# An antibody Fv against a Bacteroides ferric uptake regulation protein

The target was the ferric uptake regulation protein from Bacteroides sp. CAG:927.

Target sequence: MHIINKHDRIISMLTAAGIRLSHQRMAILQYLLDHNTHPTVADIYDHLHPEFPTLSRTTVYNTLKLLVESGAVTQLDIDTESAHYDADLSPHAHFLCRCCRRVFDVPLPSHPLEVPQGFTTDSVSISYHGLCPSCAKDTLLN

Starting Fv, numbered sequentially along each chain: VH: QVQLQQSGAELMKPGASVKISCKSTGYTFTSFAMEWIKQRPGHGLEWIGEILVKLGLANYNEKFKGKATFTADTSSNTAYMQLSSLTFEDSAVYYCARQSDDYSVFGLAYWGQGTSVTVSS VL: DIVMTQSPSSLSASLGGRVTITCKASQDIGKALGWYQHRPGKGPRLLIHYASKLLPGIPSRFSGGGSGRDYSFNISNLEPEDIATYYCLQDDDALTFGGGTKLEIK

Backbone model:
Amino acid sequence: MHIINKHDRIISMLTAAGIRLSHQRMAILQYLLDHNTHPTVADIYDHLHPEFPTLSRTTVYNTLKLLVESGAVTQLDIDTESAHYDADLSPHAHFLCRCCRRVFDVPLPSHPLEVPQGFTTDSVSISYHGLCPSCAKDTLLN
Amino acid sequence: QVQLQQSGAELMKPGASVKISCKSTGYTFTSFAMEWIKQRPGHGLEWIGEILVKLGLANYNEKFKGKATFTADTSSNTAYMQLSSLTFEDSAVYYCARQSDDYSVFGLAYWGQGTSVTVSS
Amino acid sequence: DIVMTQSPSSLSASLGGRVTITCKASQDIGKALGWYQHRPGKGPRLLIHYASKLLPGIPSRFSGGGSGRDYSFNISNLEPEDIATYYCLQDDDALTFGGGTKLEIK
Repeated sequence: MHIINKHDRIISMLTAAGIRLSHQRMAILQYLLDHNTHPTVADIYDHLHPEFPTLSRTTVYNTLKLLVESGAVTQLDIDTESAHYDADLSPHAHFLCRCCRRVFDVPLPSHPLEVPQGFTTDSVSISYHGLCPSCAKDTLLN
Repeated sequence: QVQLQQSGAELMKPGASVKISCKSTGYTFTSFAMEWIKQRPGHGLEWIGEILVKLGLANYNEKFKGKATFTADTSSNTAYMQLSSLTFEDSAVYYCARQSDDYSVFGLAYWGQGTSVTVSS
Repeated sequence: DIVMTQSPSSLSASLGGRVTITCKASQDIGKALGWYQHRPGKGPRLLIHYASKLLPGIPSRFSGGGSGRDYSFNISNLEPEDIATYYCLQDDDALTFGGGTKLEIK
């Protein structure tokens, strides 16, 4: 009962993108909406495969490609080793921990970033690289 | 009022290419994916893939990658499927189809009449 | 890919009779299954979605059921217009059809 609005939201997001509805496509988008962890293809596959034993990594990738190209989901370029995906389209920045490889949401800077006069800005992406608090603490203990 | 009108039958030689059209009326063409289905006698129906018409983004069944190419022309509300390097196994009836307007209904509610492709030497 | 095993491949029945067609999926498809009627020279017609829900305008003599991997489709009070090939379709992601059942009426 309490997730009835999320089910309708998933249908709305897929249909607004012109994506044909399917049970696996809905489950992939549901996972992204339920988990603010910026998952990779592998993360989504590993989570869903027990429920969908014939789910392939290719199906996950193709669904994410449809979602990204339609603008329903963002692919993050922050990690050169793996693509990460974010269903939160609100303005924010990201932090990649080089140790645990997790991607975190961080707030945008409080003052506007300047662009030289005469440039037309279509989008801005802000990414930080370093150590998260947990890995920074563990590194000091090692 | 949703109608999918396909192009006529094709007689083709092995190794040739063919392009099948599917003209849409009665709805906003860019709001839905177009599905393509193959029906070979004795082999049932097979999904070839789909095109997200708005972006021209195709998603193919792995079996048909390299065989089928989807395009769409939003000015004429027409989806196309090209089959390349035709073989006798490509002899079939091909359908375009679209999902229901009622999003609580999963399945392909609208179908074209079919296009027969015959490949013979 | 999800494999749909449909049986029988053909059957023959009398007017006013009843027939049953089955589909077995290679995995649990969560009732993501439709039943289609296909008459030659026309596109297939969706009769039933979500395993058991009739489309508007479809006579109640058509019915469907099942869950998990095992699904059935029934036609009662057979009429001459029911001569067709019937297909199940799983619509979970990549669409996969059953092999079809050709219905003849004696």

Every structure and every effect on binding described here was predicted by computation rather than measured.

## 1. Heavy F32H + light G30Q

Predicted binding was stronger with heavy F32H + light G30Q, and the pair became part of the template. Heavy position 32, in CDR-H1, only grazed target G18 as either phenylalanine or histidine. Light G30, in CDR-L1, had made no consistent contact, whereas glutamine just reached target E51 and F52. Such faint contacts did little to explain the gain, and neither replacement could be credited alone.

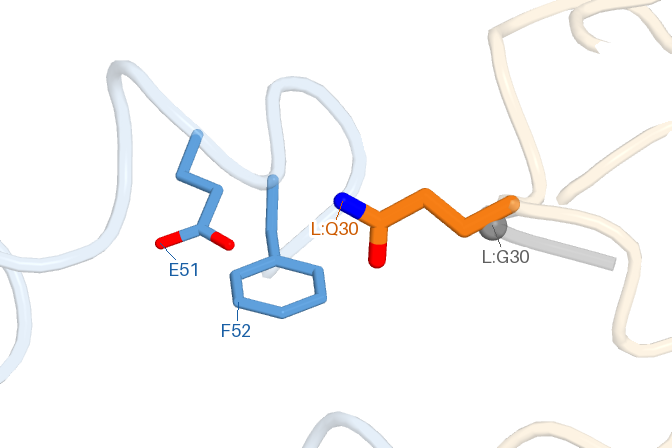
Light G30Q is shown near target E51 and F52, with the old side chain gray, the new one orange and target residues blue. Each close-up shows one of several predicted models, with close polar atoms joined by dashes; only those that persist from model to model count as bonds in the text.

## 2. Heavy N59Q + light I29L

Heavy N59Q + light I29L left predicted binding about the same. In CDR-H2, the asparagine had hardly reached target R25 and N62. The longer glutamine hydrogen-bonded to R25 and the backbone of N62, and lay against N62 and L66. Light position 29 went from no lasting contact to brushing target H23, while light D93 lost its packing against target T59. The added hydrogen bonds brought no net benefit, and the template was unchanged.

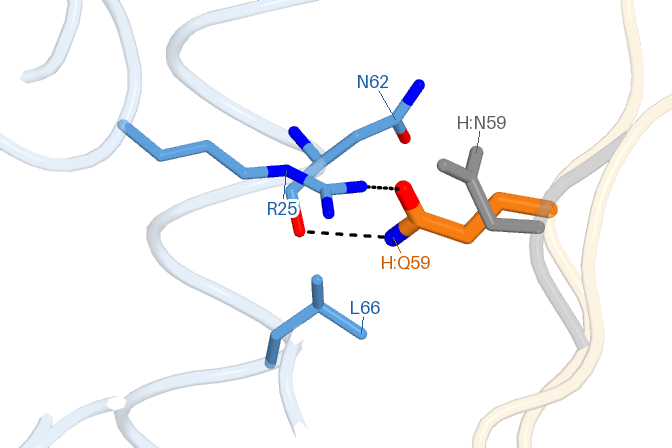
Heavy N59Q is shown with target R25, N62 and L66.

## 3. Heavy N59R + light D91Q

With heavy N59R + light D91Q, predicted binding was far weaker, and the pair was dropped. The arginine put a positive charge close to target R25, where neutral amides had been tolerated. Light position 91, in CDR-L3, stayed at the fringe of target R20, L21 and S22 and now skimmed H23, but lost its negative charge. Light I29 and Q30 picked up contacts with H23, while light I2 and Q27 no longer rested against target T54. Repulsion from R25 was a plausible cause, although the two replacements were not separated.

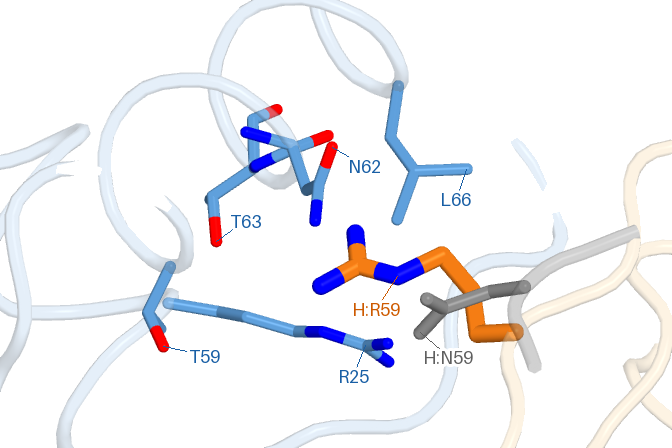
Heavy N59R is shown with target R25, T59, N62, T63 and L66.

## 4. Light D92E + light L95R

Light D92E + light L95R made predicted binding far weaker, so the template stayed. In CDR-L3, D92 had sat against target H23 and Q24 and hydrogen-bonded to their backbone, while L95 had leaned on target R20. The variant could not be placed reliably, so its contacts were unknown. An arginine beside R20 would be expected to repel it, and the longer glutamate may also have fitted poorly.

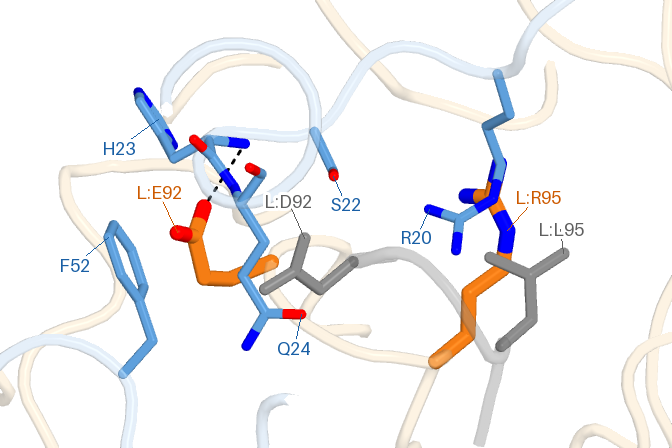
Light D92E + light L95R are shown with target R20, S22, H23, Q24 and F52.

## 5. Heavy L57V

Predicted binding was essentially unchanged by heavy L57V, which was not kept. Leucine and valine both lay against target E69 from CDR-H2. The shorter, branched side chain apparently supplied enough nonpolar surface to maintain this contact with a target helix.

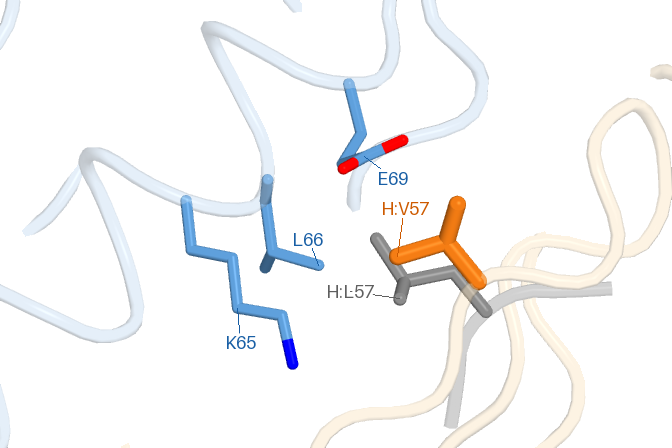
Heavy L57V is shown with target K65, L66 and E69.

## 6. Light Q27I

Light Q27I made no appreciable difference to predicted binding. The CDR-L1 glutamine had rested against target T54 and hydrogen-bonded to its backbone. Isoleucine, whose side chain cannot form that bond, made nonpolar contact with both P53 and T54. Packing against this target loop seemed a fair exchange for the polar contact, and the template kept its glutamine.

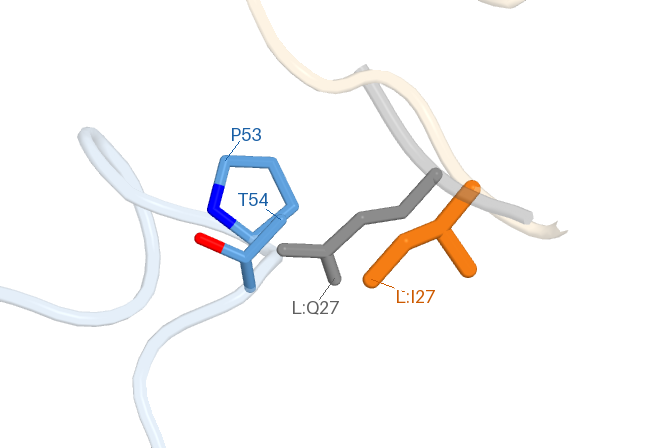
Light Q27I is shown with target P53 and T54, with the old binder laid onto the new pose.

## 7. Heavy A33P

Heavy A33P gave weaker predicted binding and was set aside. In CDR-H1, the alanine had formed a main-chain hydrogen bond with the backbone of target G18. Proline instead pressed against G18 and R20, and heavy L52 also came into contact with G18. Proline has no amide hydrogen to donate and restricts the backbone, so the missing bond, the stiffer loop or both may have outweighed the extra packing.

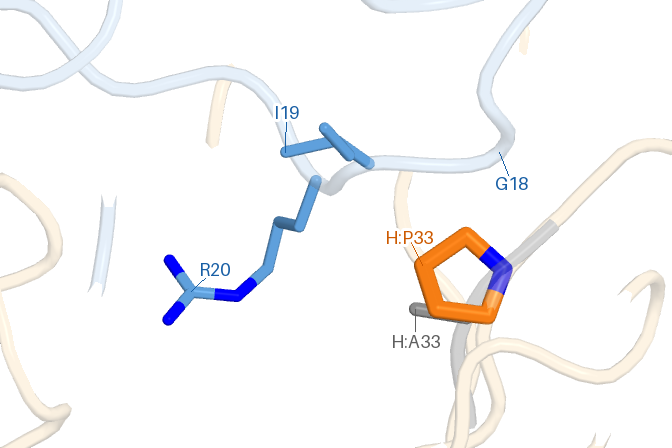
Heavy A33P is shown with target G18, I19 and R20.

## 8. Heavy L52A

Predicted binding became stronger with heavy L52A, which joined the template. The CDR-H2 leucine had packed against target I19 and L66, whereas alanine only brushed G18 and L66. Its neighbors took up the contact: heavy L55 now lay against I19 and L66, and heavy K54 against target A17. Across the interface, light D92 lost its hydrogen bond to the backbone of target Q24, and light D93 its backbone bond to target R20.

Removing bulk probably let CDR-H2 settle more favorably against the target. The hydrophobic patch stayed covered, with a different leucine doing the job.

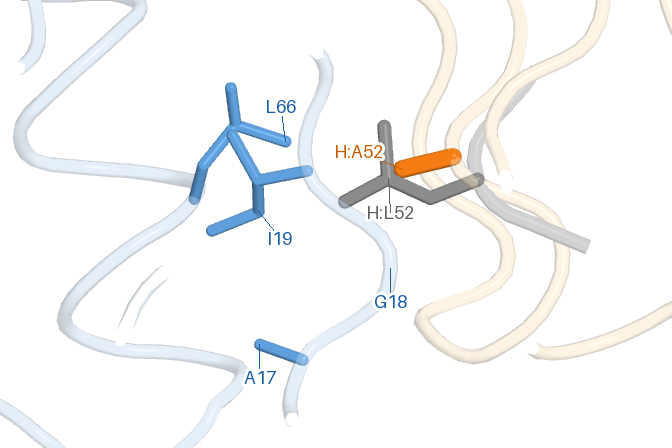
Heavy L52A is shown with target A17, G18, I19 and L66.

## 9. Heavy E50K + light L95I

After heavy E50K + light L95I, predicted binding was far weaker, and neither was retained. Heavy E50, in CDR-H2, had formed salt bridges with target R20 and R25, and light L95 had lain against R20. No dependable bound arrangement emerged for the variant. Reversing a charge that faced these arginines was the likelier cause, though the change in shape at light position 95 could have contributed.

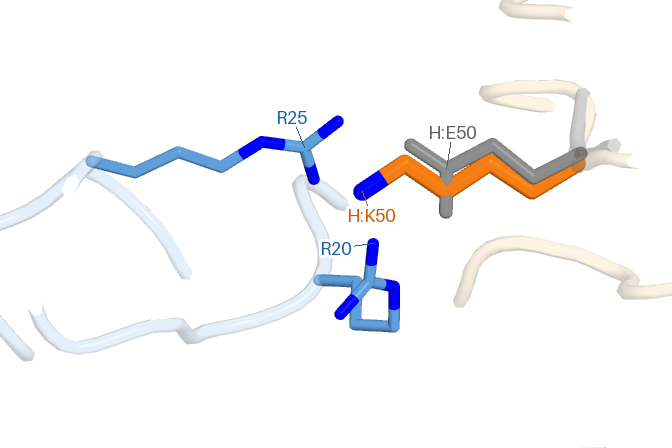
Heavy E50K is shown with target R20 and R25, with the variant laid onto the earlier design's pose.

## 10. Heavy E35W + heavy Q99E

Heavy E35W + heavy Q99E weakened predicted binding greatly and were discarded. Tryptophan at position 35, in CDR-H1, still contacted target R20 but could not reproduce the glutamate's salt bridge. In CDR-H3, E99 kept the glutamine's contact with R20 and a hydrogen bond to the backbone of target L21, but no longer packed against L21. Heavy A33 lost its backbone bond to target G18, while heavy F106 gained contact with target M26.

The new acid at position 99 did not take over the salt bridge. This suggested that the placement of charge around R20 mattered, although the bulk of tryptophan may also have disturbed the site.

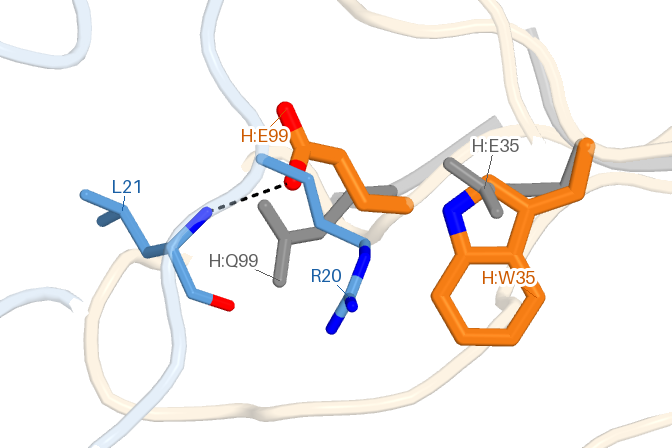
Heavy E35W + heavy Q99E are shown with target R20 and L21.

## 11. Heavy T30K + heavy F106S

Predicted binding held roughly level with heavy T30K + heavy F106S, and the template was unaltered. Heavy position 30 remained at the edge of target G18. In CDR-H3, F106 had covered target L21, S22 and H23, whereas serine made no persistent contact. Heavy V105 now met L21 and S22, heavy L57 reached target K65, and heavy Y103 lost contact with L21. The neighboring valine may have compensated for the missing ring.

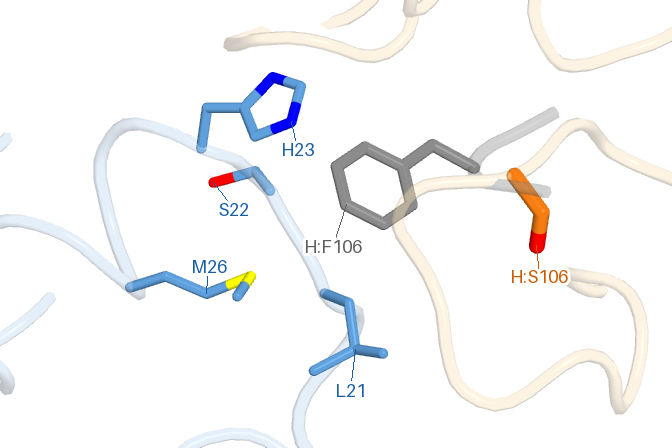
Heavy F106S is shown with target L21, S22, H23 and M26.

## 12. Heavy S31Q + light D91L

Heavy S31Q + light D91L had little effect on predicted binding and were not carried forward. Heavy position 31 skimmed target T15 and G18 both before and after. Light D91 had grazed target S22, while L91 hydrogen-bonded to target R20 through its backbone. Heavy L57 gained contact with target K65, light Q30 with H23, and light Q27 a hydrogen bond to T54. Against this, heavy E35 stopped packing against R20, and heavy A33 and Q99 lost their bonds to the target backbone at G18 and L21.

The gains and losses seemed to balance. The acid at light position 91 was dispensable here, which pointed further toward heavy R59 as the problem in trial 3.

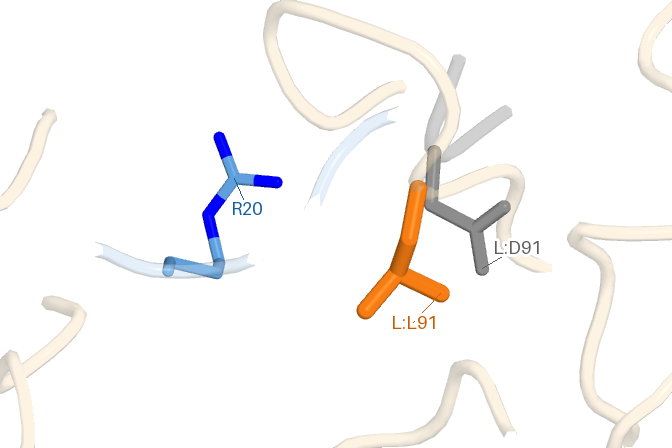
Light D91L is shown with target R20.

## 13. Heavy L57I + heavy N59T

With heavy L57I + heavy N59T, predicted binding was comparable to that of the template, which stood. Isoleucine kept the leucine's contacts with target L66 and E69 and added K65. Threonine lay against target N62, as asparagine had. This edge of CDR-H2 appeared tolerant of modest, uncharged replacements.

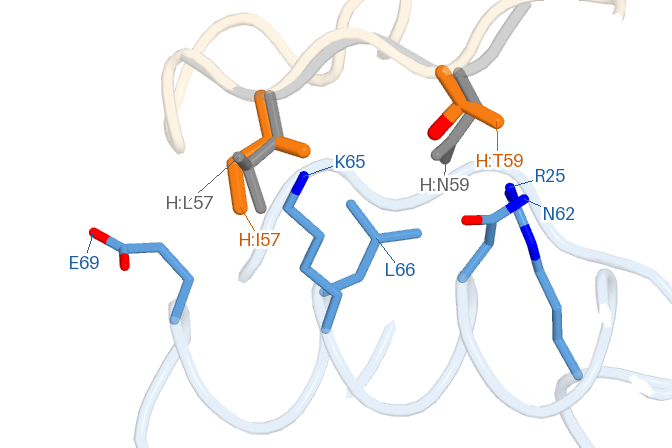
Heavy L57I + heavy N59T are shown with target R25, N62, K65, L66 and E69.

## 14. Heavy T30L + heavy Q99R

Heavy T30L + heavy Q99R produced far weaker predicted binding and were not adopted. T30 had only brushed target G18, but Q99 had sat against target R20 and L21 and hydrogen-bonded to the L21 backbone. The variant's position on the target was too uncertain to assign contacts. Since position 30 was peripheral and had accepted lysine, a long, positive side chain beside R20 was the more probable cause.

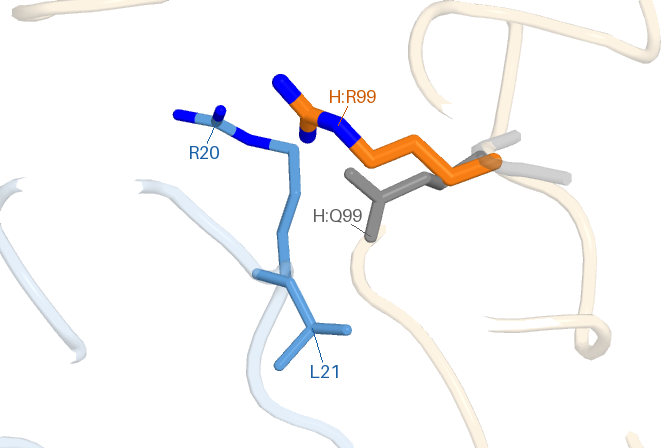
Heavy Q99R is shown with target R20 and L21, with the variant laid onto the earlier design's pose.

## The final design

The best design carried heavy F32H + heavy L52A + light G30Q. Its predicted binding was far stronger than that of the starting Fv, and its interface was modelled with confidence.

Final sequence: VH: QVQLQQSGAELMKPGASVKISCKSTGYTFTSHAMEWIKQRPGHGLEWIGEIAVKLGLANYNEKFKGKATFTADTSSNTAYMQLSSLTFEDSAVYYCARQSDDYSVFGLAYWGQGTSVTVSS VL: DIVMTQSPSSLSASLGGRVTITCKASQDIQKALGWYQHRPGKGPRLLIHYASKLLPGIPSRFSGGGSGRDYSFNISNLEPEDIATYYCLQDDDALTFGGGTKLEIK

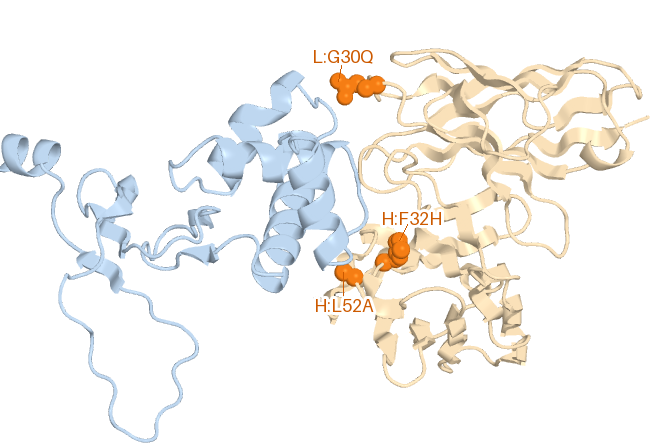
The final complex is shown with the target pale blue, the binder pale orange and the side chains that differ from the start as orange spheres.

## What the target wanted from a binder

The predictions favored an interface built around the target loop from G18 to S22 and the nearby R25. Acids at heavy positions 35 and 50 paired with R20, and heavy E50 also with R25. Neutral heavy Q99 and nonpolar light L95 flanked R20, while heavy A33 bonded to the backbone of G18.

Around that center, the predictions favored a small residue at heavy position 52, with heavy L55 covering target I19 and L66. Heavy Y103 lay over target I11, T15 and L21, and light D92 and D93 met target H23, Q24 and T59, though these residues were never varied alone. Heavy H32 and light Q30 were favored as a pair. There was latitude for aliphatic residues at heavy position 57, neutral polar ones at heavy 59, and either glutamine or isoleucine at light 27.

The main thing to avoid was positive charge near target R20 and R25. Every variant with a new lysine or arginine there had far weaker predicted binding, although each carried a second replacement. The predictions also disfavored proline at heavy position 33, and tryptophan at heavy 35 combined with glutamate at heavy 99.